The starting design is a nanobody of 117 residues, directed against an NADPH-dependent FMN reductase-like domain-containing protein from unclassified Elusimicrobiota.

Target: MKLLAIYGSPRENGNTDILLNEAVKVAGTNKYAVEKLFIRDLNIKPCRGCRACDTTGNCVIFDDMTAKVYPLLETCDIVVISSPVFYYGLPGHLKCMIDRAQCFWAKKYLIKSQISNLKFEIERRGGFICAGATKGEKLFDGVRLTVKYFYDSFNIKYAEELFVRRVDQKGEVLAVDAVKDAYEFGKKITA

Starting nanobody: QVQLQESGGGLVQAGGSLRLSCAASGSLSSMNMLGWYRQAPGKQRELVAVIVSGRTMYADSVKGRFTISRDNAKNTVYLQMDSLRPEDTAVYYCNAFSIGSRTKDYWGQGTQVTVSS

A model of the two together, with the target as the first chain:
Amino acid sequence: MKLLAIYGSPRENGNTDILLNEAVKVAGTNKYAVEKLFIRDLNIKPCRGCRACDTTGNCVIFDDMTAKVYPLLETCDIVVISSPVFYYGLPGHLKCMIDRAQCFWAKKYLIKSQISNLKFEIERRGGFICAGATKGEKLFDGVRLTVKYFYDSFNIKYAEELFVRRVDQKGEVLAVDAVKDAYEFGKKITA
Amino acid sequence: QVQLQESGGGLVQAGGSLRLSCAASGSLSSMNMLGWYRQAPGKQRELVAVIVSGRTMYADSVKGRFTISRDNAKNTVYLQMDSLRPEDTAVYYCNAFSIGSRTKDYWGQGTQVTVSS
Repeated sequence: MKLLAIYGSPRENGNTDILLNEAVKVAGTNKYAVEKLFIRDLNIKPCRGCRACDTTGNCVIFDDMTAKVYPLLETCDIVVISSPVFYYGLPGHLKCMIDRAQCFWAKKYLIKSQISNLKFEIERRGGFICAGATKGEKLFDGVRLTVKYFYDSFNIKYAEELFVRRVDQKGEVLAVDAVKDAYEFGKKITA
Repeated sequence: QVQLQESGGGLVQAGGSLRLSCAASGSLSSMNMLGWYRQAPGKQRELVAVIVSGRTMYADSVKGRFTISRDNAKNTVYLQMDSLRPEDTAVYYCNAFSIGSRTKDYWGQGTQVTVSS
């Protein structure tokens, strides 16, 4: 079984990188092979809204989304995204990846040629780890919806989340004891 | 570990052909993706051709002119480049991407292709 870990932060070794690394530690003991993708290292052009995928189910943009991201999203049993909150949303580079899921939405809802679940013996599961600098109750409402409906385009159930408030500078997550919560998240998503 | 080494680059006149080879030190049969990228001076590296999930796909700028292929017995990936144009001038890189206990992303050193007008 395979777990895809998507590192959405623009900052290397930031708080959400630390959390996702902790969460995937248990995956090896639960017999999951971990595949790591660092969005900051990929060349993913934004969706242009051209709608060419409505009839084909394929994006016309030929880049790292085509070569590296779509194949893993189609084959991994578990997907986990980590990201900070930027302006109550996802960072722009990660949002480029999210928006490029439009061709899978078209496959599912327009063409009716969705990903076959016959390749998976279990229900595919998705997780979301997110951190923000403030304490507001609504801090994660928008990003939760965004990730949930991204997963829907790939027939992935939004199953587990970990939201950490009041962390901004690199390493602050270590001071707020969130590392234990990340490990428990990993146990739940790979159970 | 897999090491990739490109060869077959060089100087060619517009309209000519070249065949790039990418030799691997290990098995290519376990790779999820095999591809060719190119980078022209002052430009971002771009995907040119890929074999992924049993399918071949090409950038629009090279469709009908370039052909990617693989020879598992020789652990080699090829890029046949026909009807070359000056805008194809770039360093060409071989890339292999595997799925396993850890993601492995292997790059060659690159081979220069120069197309003169």

Numbering is sequential along each chain, not by an antibody scheme. The nanobody's L47, V50, M57 and A59 gather around target F62, in a loop. Along the adjoining target helix, binder Y37 hydrogen-bonds to D64, binder M33 rests on A67, and binder V52 on P71. In CDR3, F97 and I99 lean on target L72, D105 forms a salt bridge with target K68, and G100 and T103 hydrogen-bond to the target strand carrying E35 and K36.

All structures and binding changes here are computed by a predictive model, not measured. Each variant is built on and compared with the reference, the best design so far.

The S101Y/D105P variant is expected to show much weaker binding than the reference. Binder S101 grazes target A33 and V34, while D105 pairs with target K68. The variant cannot be placed on the target with confidence, so its contacts are unknown. A bulky ring beside the strand or a proline constraining CDR3 could be responsible.

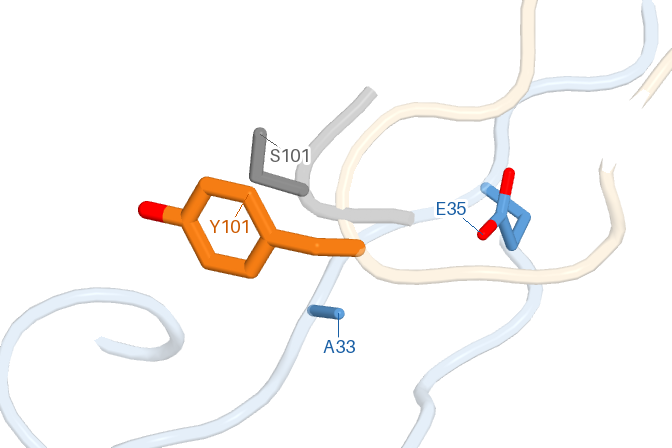
S101Y near target A33 and E35, with the variant laid onto the earlier design's pose, the old side chain in gray, the new one in orange and target residues in blue. Each close-up shows one of several predicted models, with close polar atoms joined by dashes; the text follows the consensus of the predictions, so the two can differ.

The S98N/D105G variant binds the target far worse, as modelled. Binder S98 makes only light contact with target E35, and glycine at 105 removes the side chain facing target K68 while loosening the backbone. Again no reliable pose emerges, and the two effects cannot be separated.

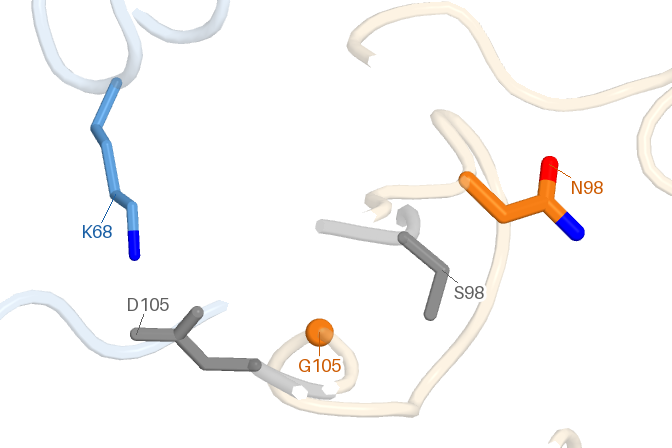
D105G and S98N, shown with target K68.

Taken alone, the I99Y variant is predicted to bind more tightly than the reference. The isoleucine packs against target K2, E35 and L72, whereas the tyrosine keeps E35 and L72 and trades K2 for K68. A broad ring plausibly covers more of the nonpolar surface between strand and helix. This variant becomes the reference.

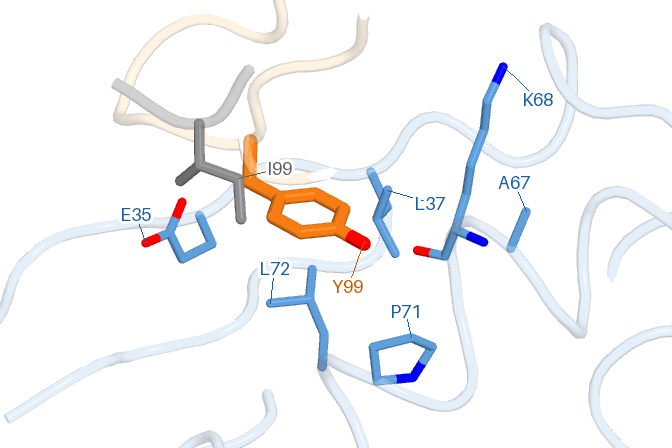
I99Y among target E35, K68 and L72, with the old binder laid onto the new pose.

Predicted binding after M33G and F97W is about the same. Glycine gives up the methionine's contact with target A67. At binder position 97, the phenylalanine now lies against target L37 and K68, and the tryptophan lies against A67 and K68. The larger ring may make up for the missing methionine, but neither substitution is kept.

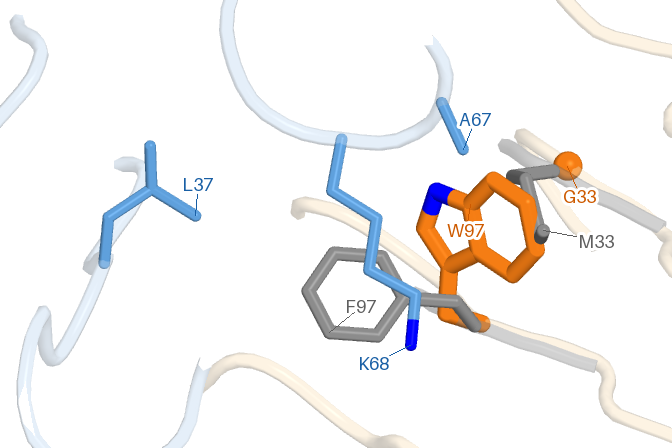
F97W and M33G beside target L37, A67 and K68.

The Y58N/G100D variant is expected to bind far more weakly, and the model finds no convincing pose for it. Binder Y58 only brushes target F62, but the backbone of G100 hydrogen-bonds to target E35. Aspartate would bring a negative charge near that glutamate and restrict the loop, though Y58N may share the blame.

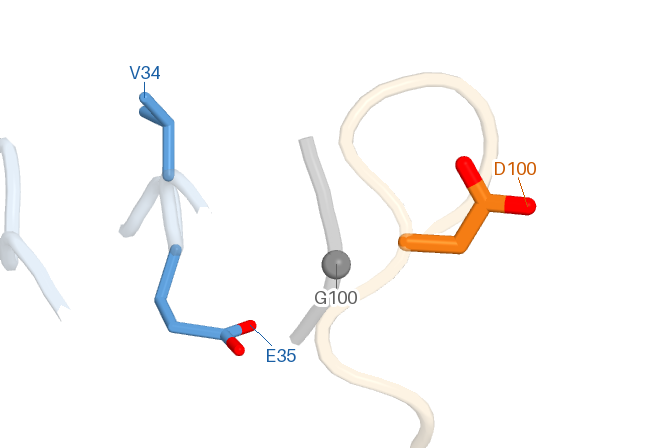
G100D next to target V34 and E35.

The V52I variant binds the target worse, according to the prediction. Isoleucine keeps the valine's contact with target P71 and also reaches A67, but binder Y99 loses its packing on target K68. The extra methyl group may shift the fit along the helix, so a new contact need not be a net gain.

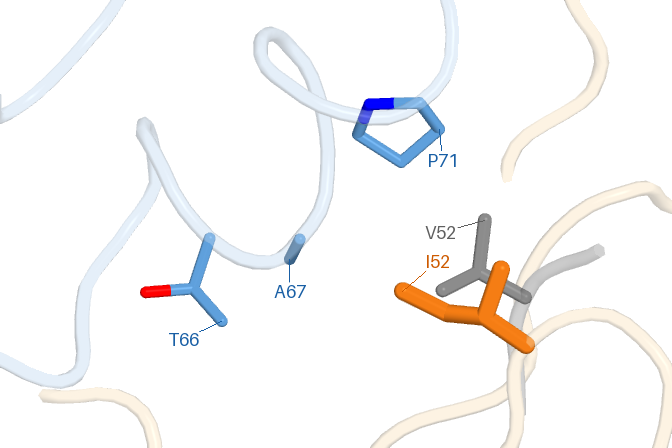
V52I facing target T66, A67 and P71.

On its own, D105Y is predicted to loosen binding. The salt bridge to target K68 gives way to ring packing on target L42 and K68. Binder Y37 gains a hydrogen bond to that lysine, while Y99 loses contact with it. The bulky ring seems to rearrange the lysine's surroundings unfavorably.

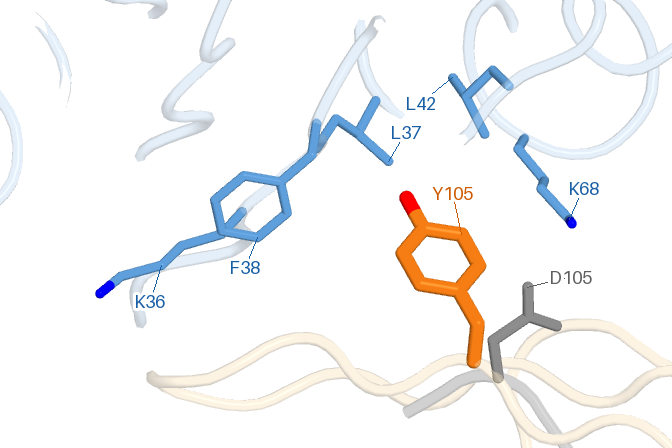
D105Y with target F38, L42 and K68.

Computed binding after F97L and G100H is weaker. Leucine loses the phenylalanine's packing on target L37 and K68 and only skims L72. Histidine lacks the glycine's backbone hydrogen bond to target E35, merely grazing E35 and K2. Binder L47 picks up target A67, but Y99 comes away from target K68. Either substitution could account for the decline.

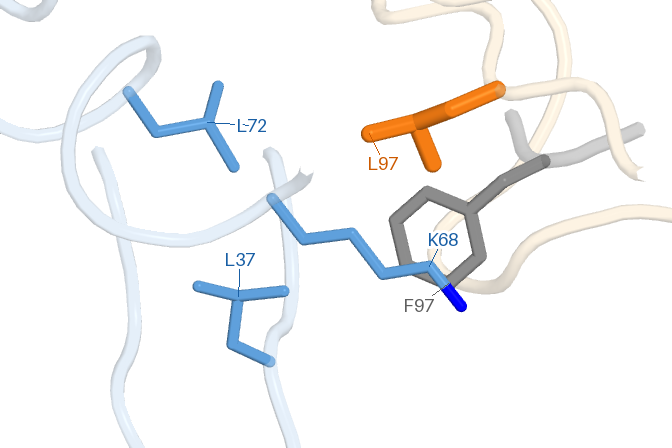
F97L near target L37, K68 and L72.

The Y99W/T103P variant is predicted to show stronger binding than the reference. Where the tyrosine touches target E35, K68 and L72, the tryptophan settles on P71 and L72, a nonpolar stretch of helix well suited to its large ring. Proline gives up the threonine's hydrogen bond to the backbone of target K36 and packs on K36 and F38, perhaps also stiffening CDR3. Both substitutions enter the reference together.

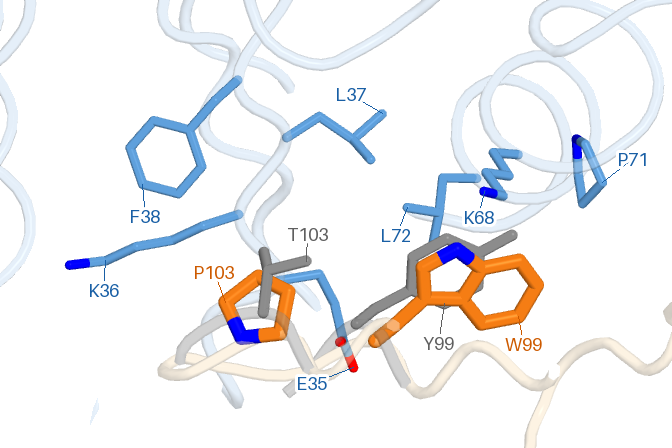
Y99W and T103P, with target K36, F38, P71 and L72.

The R55Y/G100P variant binds much worse, as modelled, and has no dependable pose. In the reference, binder R55 forms a salt bridge with target E74, and the G100 backbone bonds to target E35 and to the backbone of K36. Tyrosine has no positive charge, and proline has no amide hydrogen to donate, so both polar attachments are at risk.

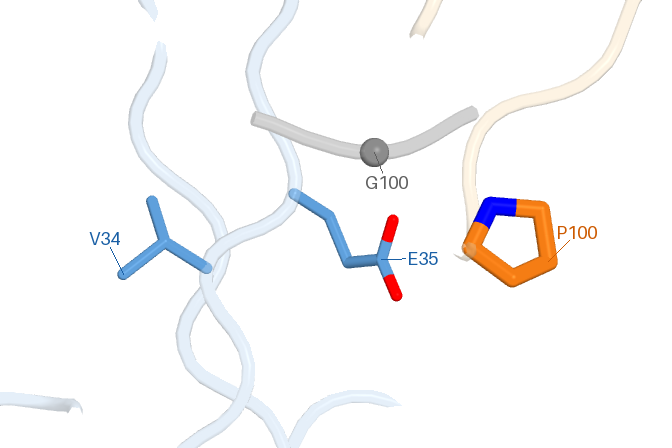
G100P by target V34 and E35, with the variant laid onto the earlier design's pose.

Together, V50I and Y58M are expected to make binding less tight. Isoleucine adds target A67 to the valine's contact with F62, methionine brushes F62 as lightly as the tyrosine does, and binder W99 gains target E35. With nothing evidently lost, the contacts do not explain this result.

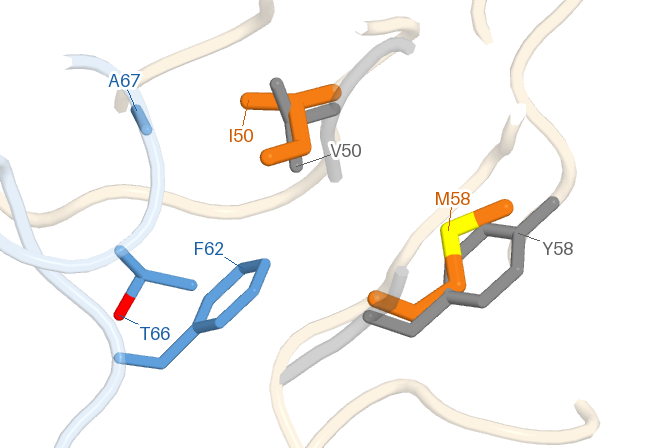
V50I and Y58M around target F62, T66 and A67.

Predicted binding after W99Y is weaker. The tyrosine packs on target E35 and L72 but lacks the tryptophan's contact with P71. Because P103 stays in place, this reversal isolates position 99: tryptophan is favored in its own right, likely because it spans both P71 and L72.

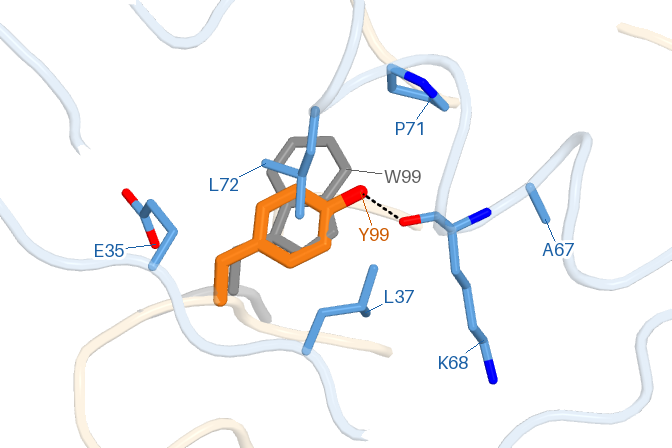
W99Y among target E35, P71 and L72.

The D105N variant is expected to show binding on par with the reference. Asparagine replaces the salt bridge with a faint touch on target K68, and binder W99 gains packing on target E35. The charge therefore appears dispensable here when a polar side chain of similar size takes its place. The reference keeps D105.

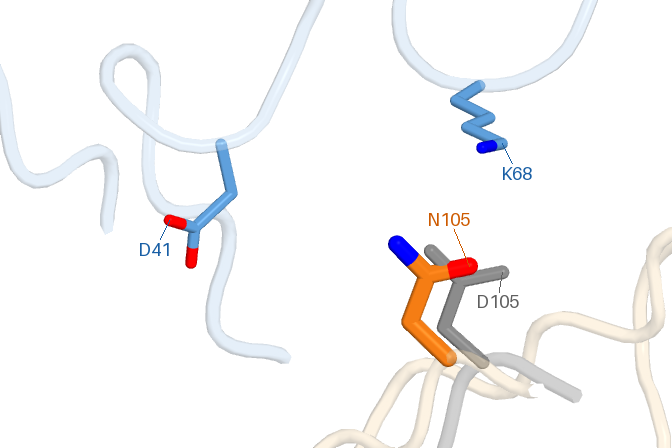
D105N with target D41 and K68.

The N95H variant binds the target worse, according to the prediction. Both asparagine and histidine hydrogen-bond to target K68, but with histidine the salt bridge from binder D105 disappears, while W99 gains target E35. Since D105N loses that bridge at little cost, crowding of the lysine by the larger ring is the likelier explanation.

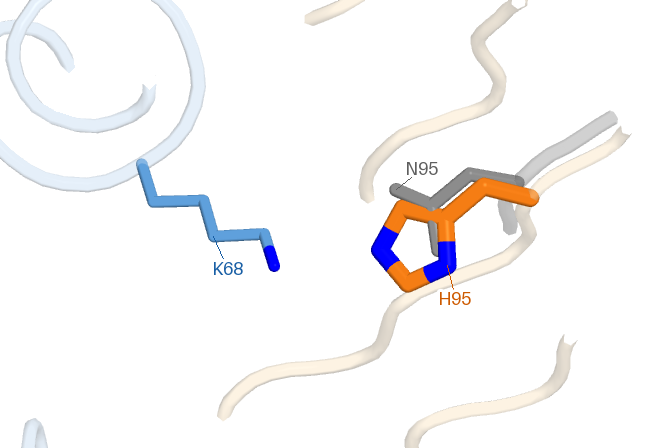
N95H beside target K68.

Taken alone, M33Y is predicted to weaken binding greatly. The methionine lies against target A67 and K68, and with tyrosine the model cannot settle on a pose. A flexible chain can adapt to the helix surface, whereas a rigid ring may not fit so close to it.

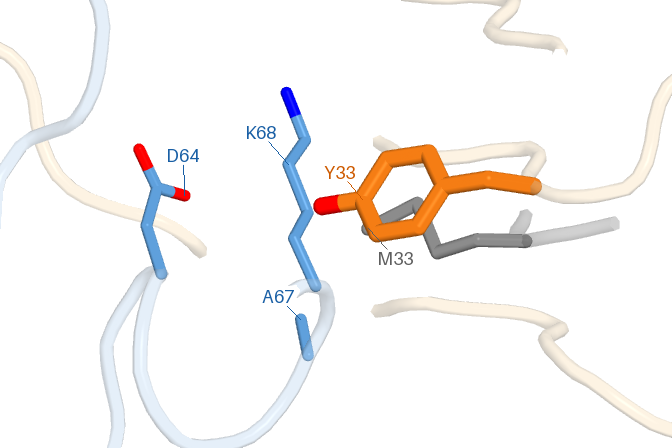
M33Y near target D64, A67 and K68.

Binding after N95Y is expected to be far weaker. The asparagine hydrogen-bonds to target K68, but the tyrosine variant yields no trustworthy pose. The penalty grows from histidine to tyrosine, which suggests that binder position 95 has little spare room.

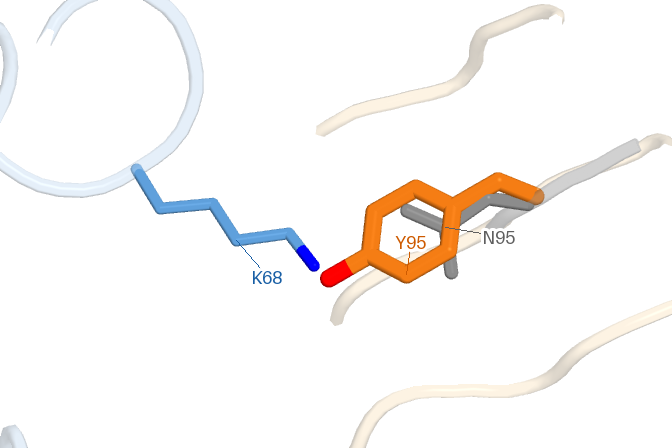
N95Y and target K68, with the variant laid onto the earlier design's pose.

The F97W/R102T variant is predicted to bind more strongly than the reference. Tryptophan keeps the phenylalanine's packing on target L37 and K68 and extends it to L72. Neither arginine nor threonine at binder position 102 holds a steady target contact. The larger ring is the more visible explanation, but an indirect effect of R102T cannot be excluded. Both substitutions are carried forward.

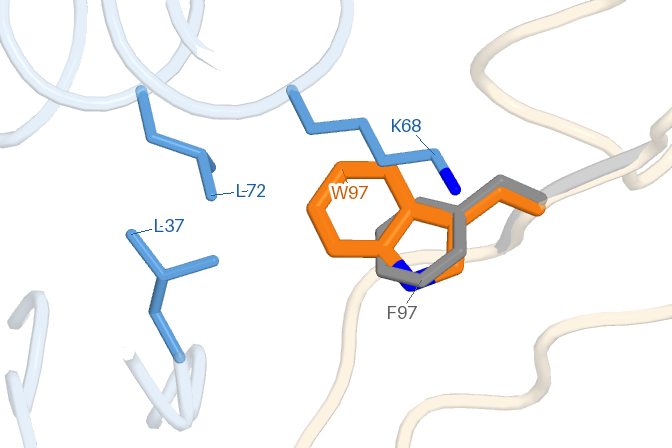
F97W against target L37, K68 and L72.

The S53V/M57L variant binds the target far worse, as modelled. Valine turns the serine's slight touch on target P71 into packing, while leucine keeps the methionine's contact with target F62 but loses T66. Two branched side chains may fit CDR2 poorly against this surface, although the contact changes seem small for so large a drop.

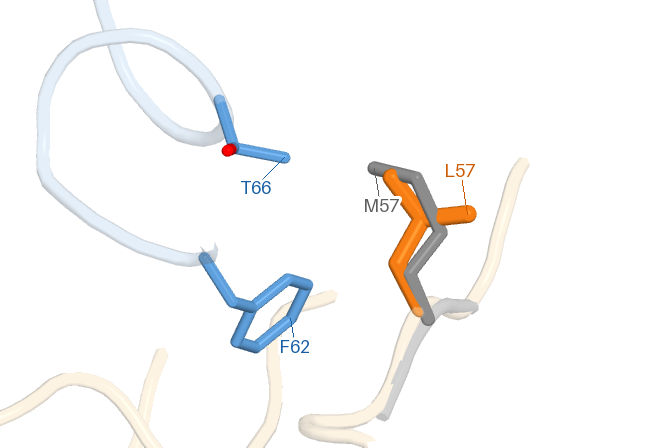
M57L with target F62 and T66.

The best design overall is the F97W/R102T variant. It differs from the start by F97W, I99W, R102T and T103P, all in CDR3, and is predicted to bind far better, with a confidently modelled interface.

Final nanobody: QVQLQESGGGLVQAGGSLRLSCAASGSLSSMNMLGWYRQAPGKQRELVAVIVSGRTMYADSVKGRFTISRDNAKNTVYLQMDSLRPEDTAVYYCNAWSWGSTPKDYWGQGTQVTVSS

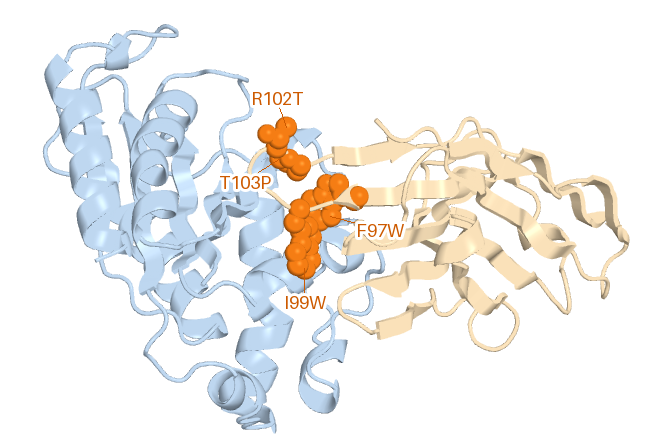
The final complex, with the target in pale blue, the binder in pale orange and the side chains that differ from the start as orange spheres.

For this target, the predictions favor large aromatic side chains in CDR3 over the patch formed by target L37, K68, P71 and L72. Tryptophan at binder position 99 has the most direct support. Tryptophan at 97 and proline at 103, which packs on target K36 and F38, also belong to the best design, though each arrives with a partner substitution. Along the target strand from V34 to K36, that design makes backbone hydrogen bonds through G100 and S101, and every variant replacing either residue fares worse, always with a second change present.

Around target K68, the predictions favor compact polar side chains, asparagine at 95 and aspartate or asparagine at 105, with a flexible methionine at 33. The remaining contacts are best left as they are: binder Y37 bonding to target D64, and L47, V50, V52, M57 and A59 covering target F62 and the helix beside it. The changes to avoid are rings at 33, 95 or 105, extra bulk at 52 and, less certainly, proline or glycine at 105 and larger or more branched side chains elsewhere in CDR2.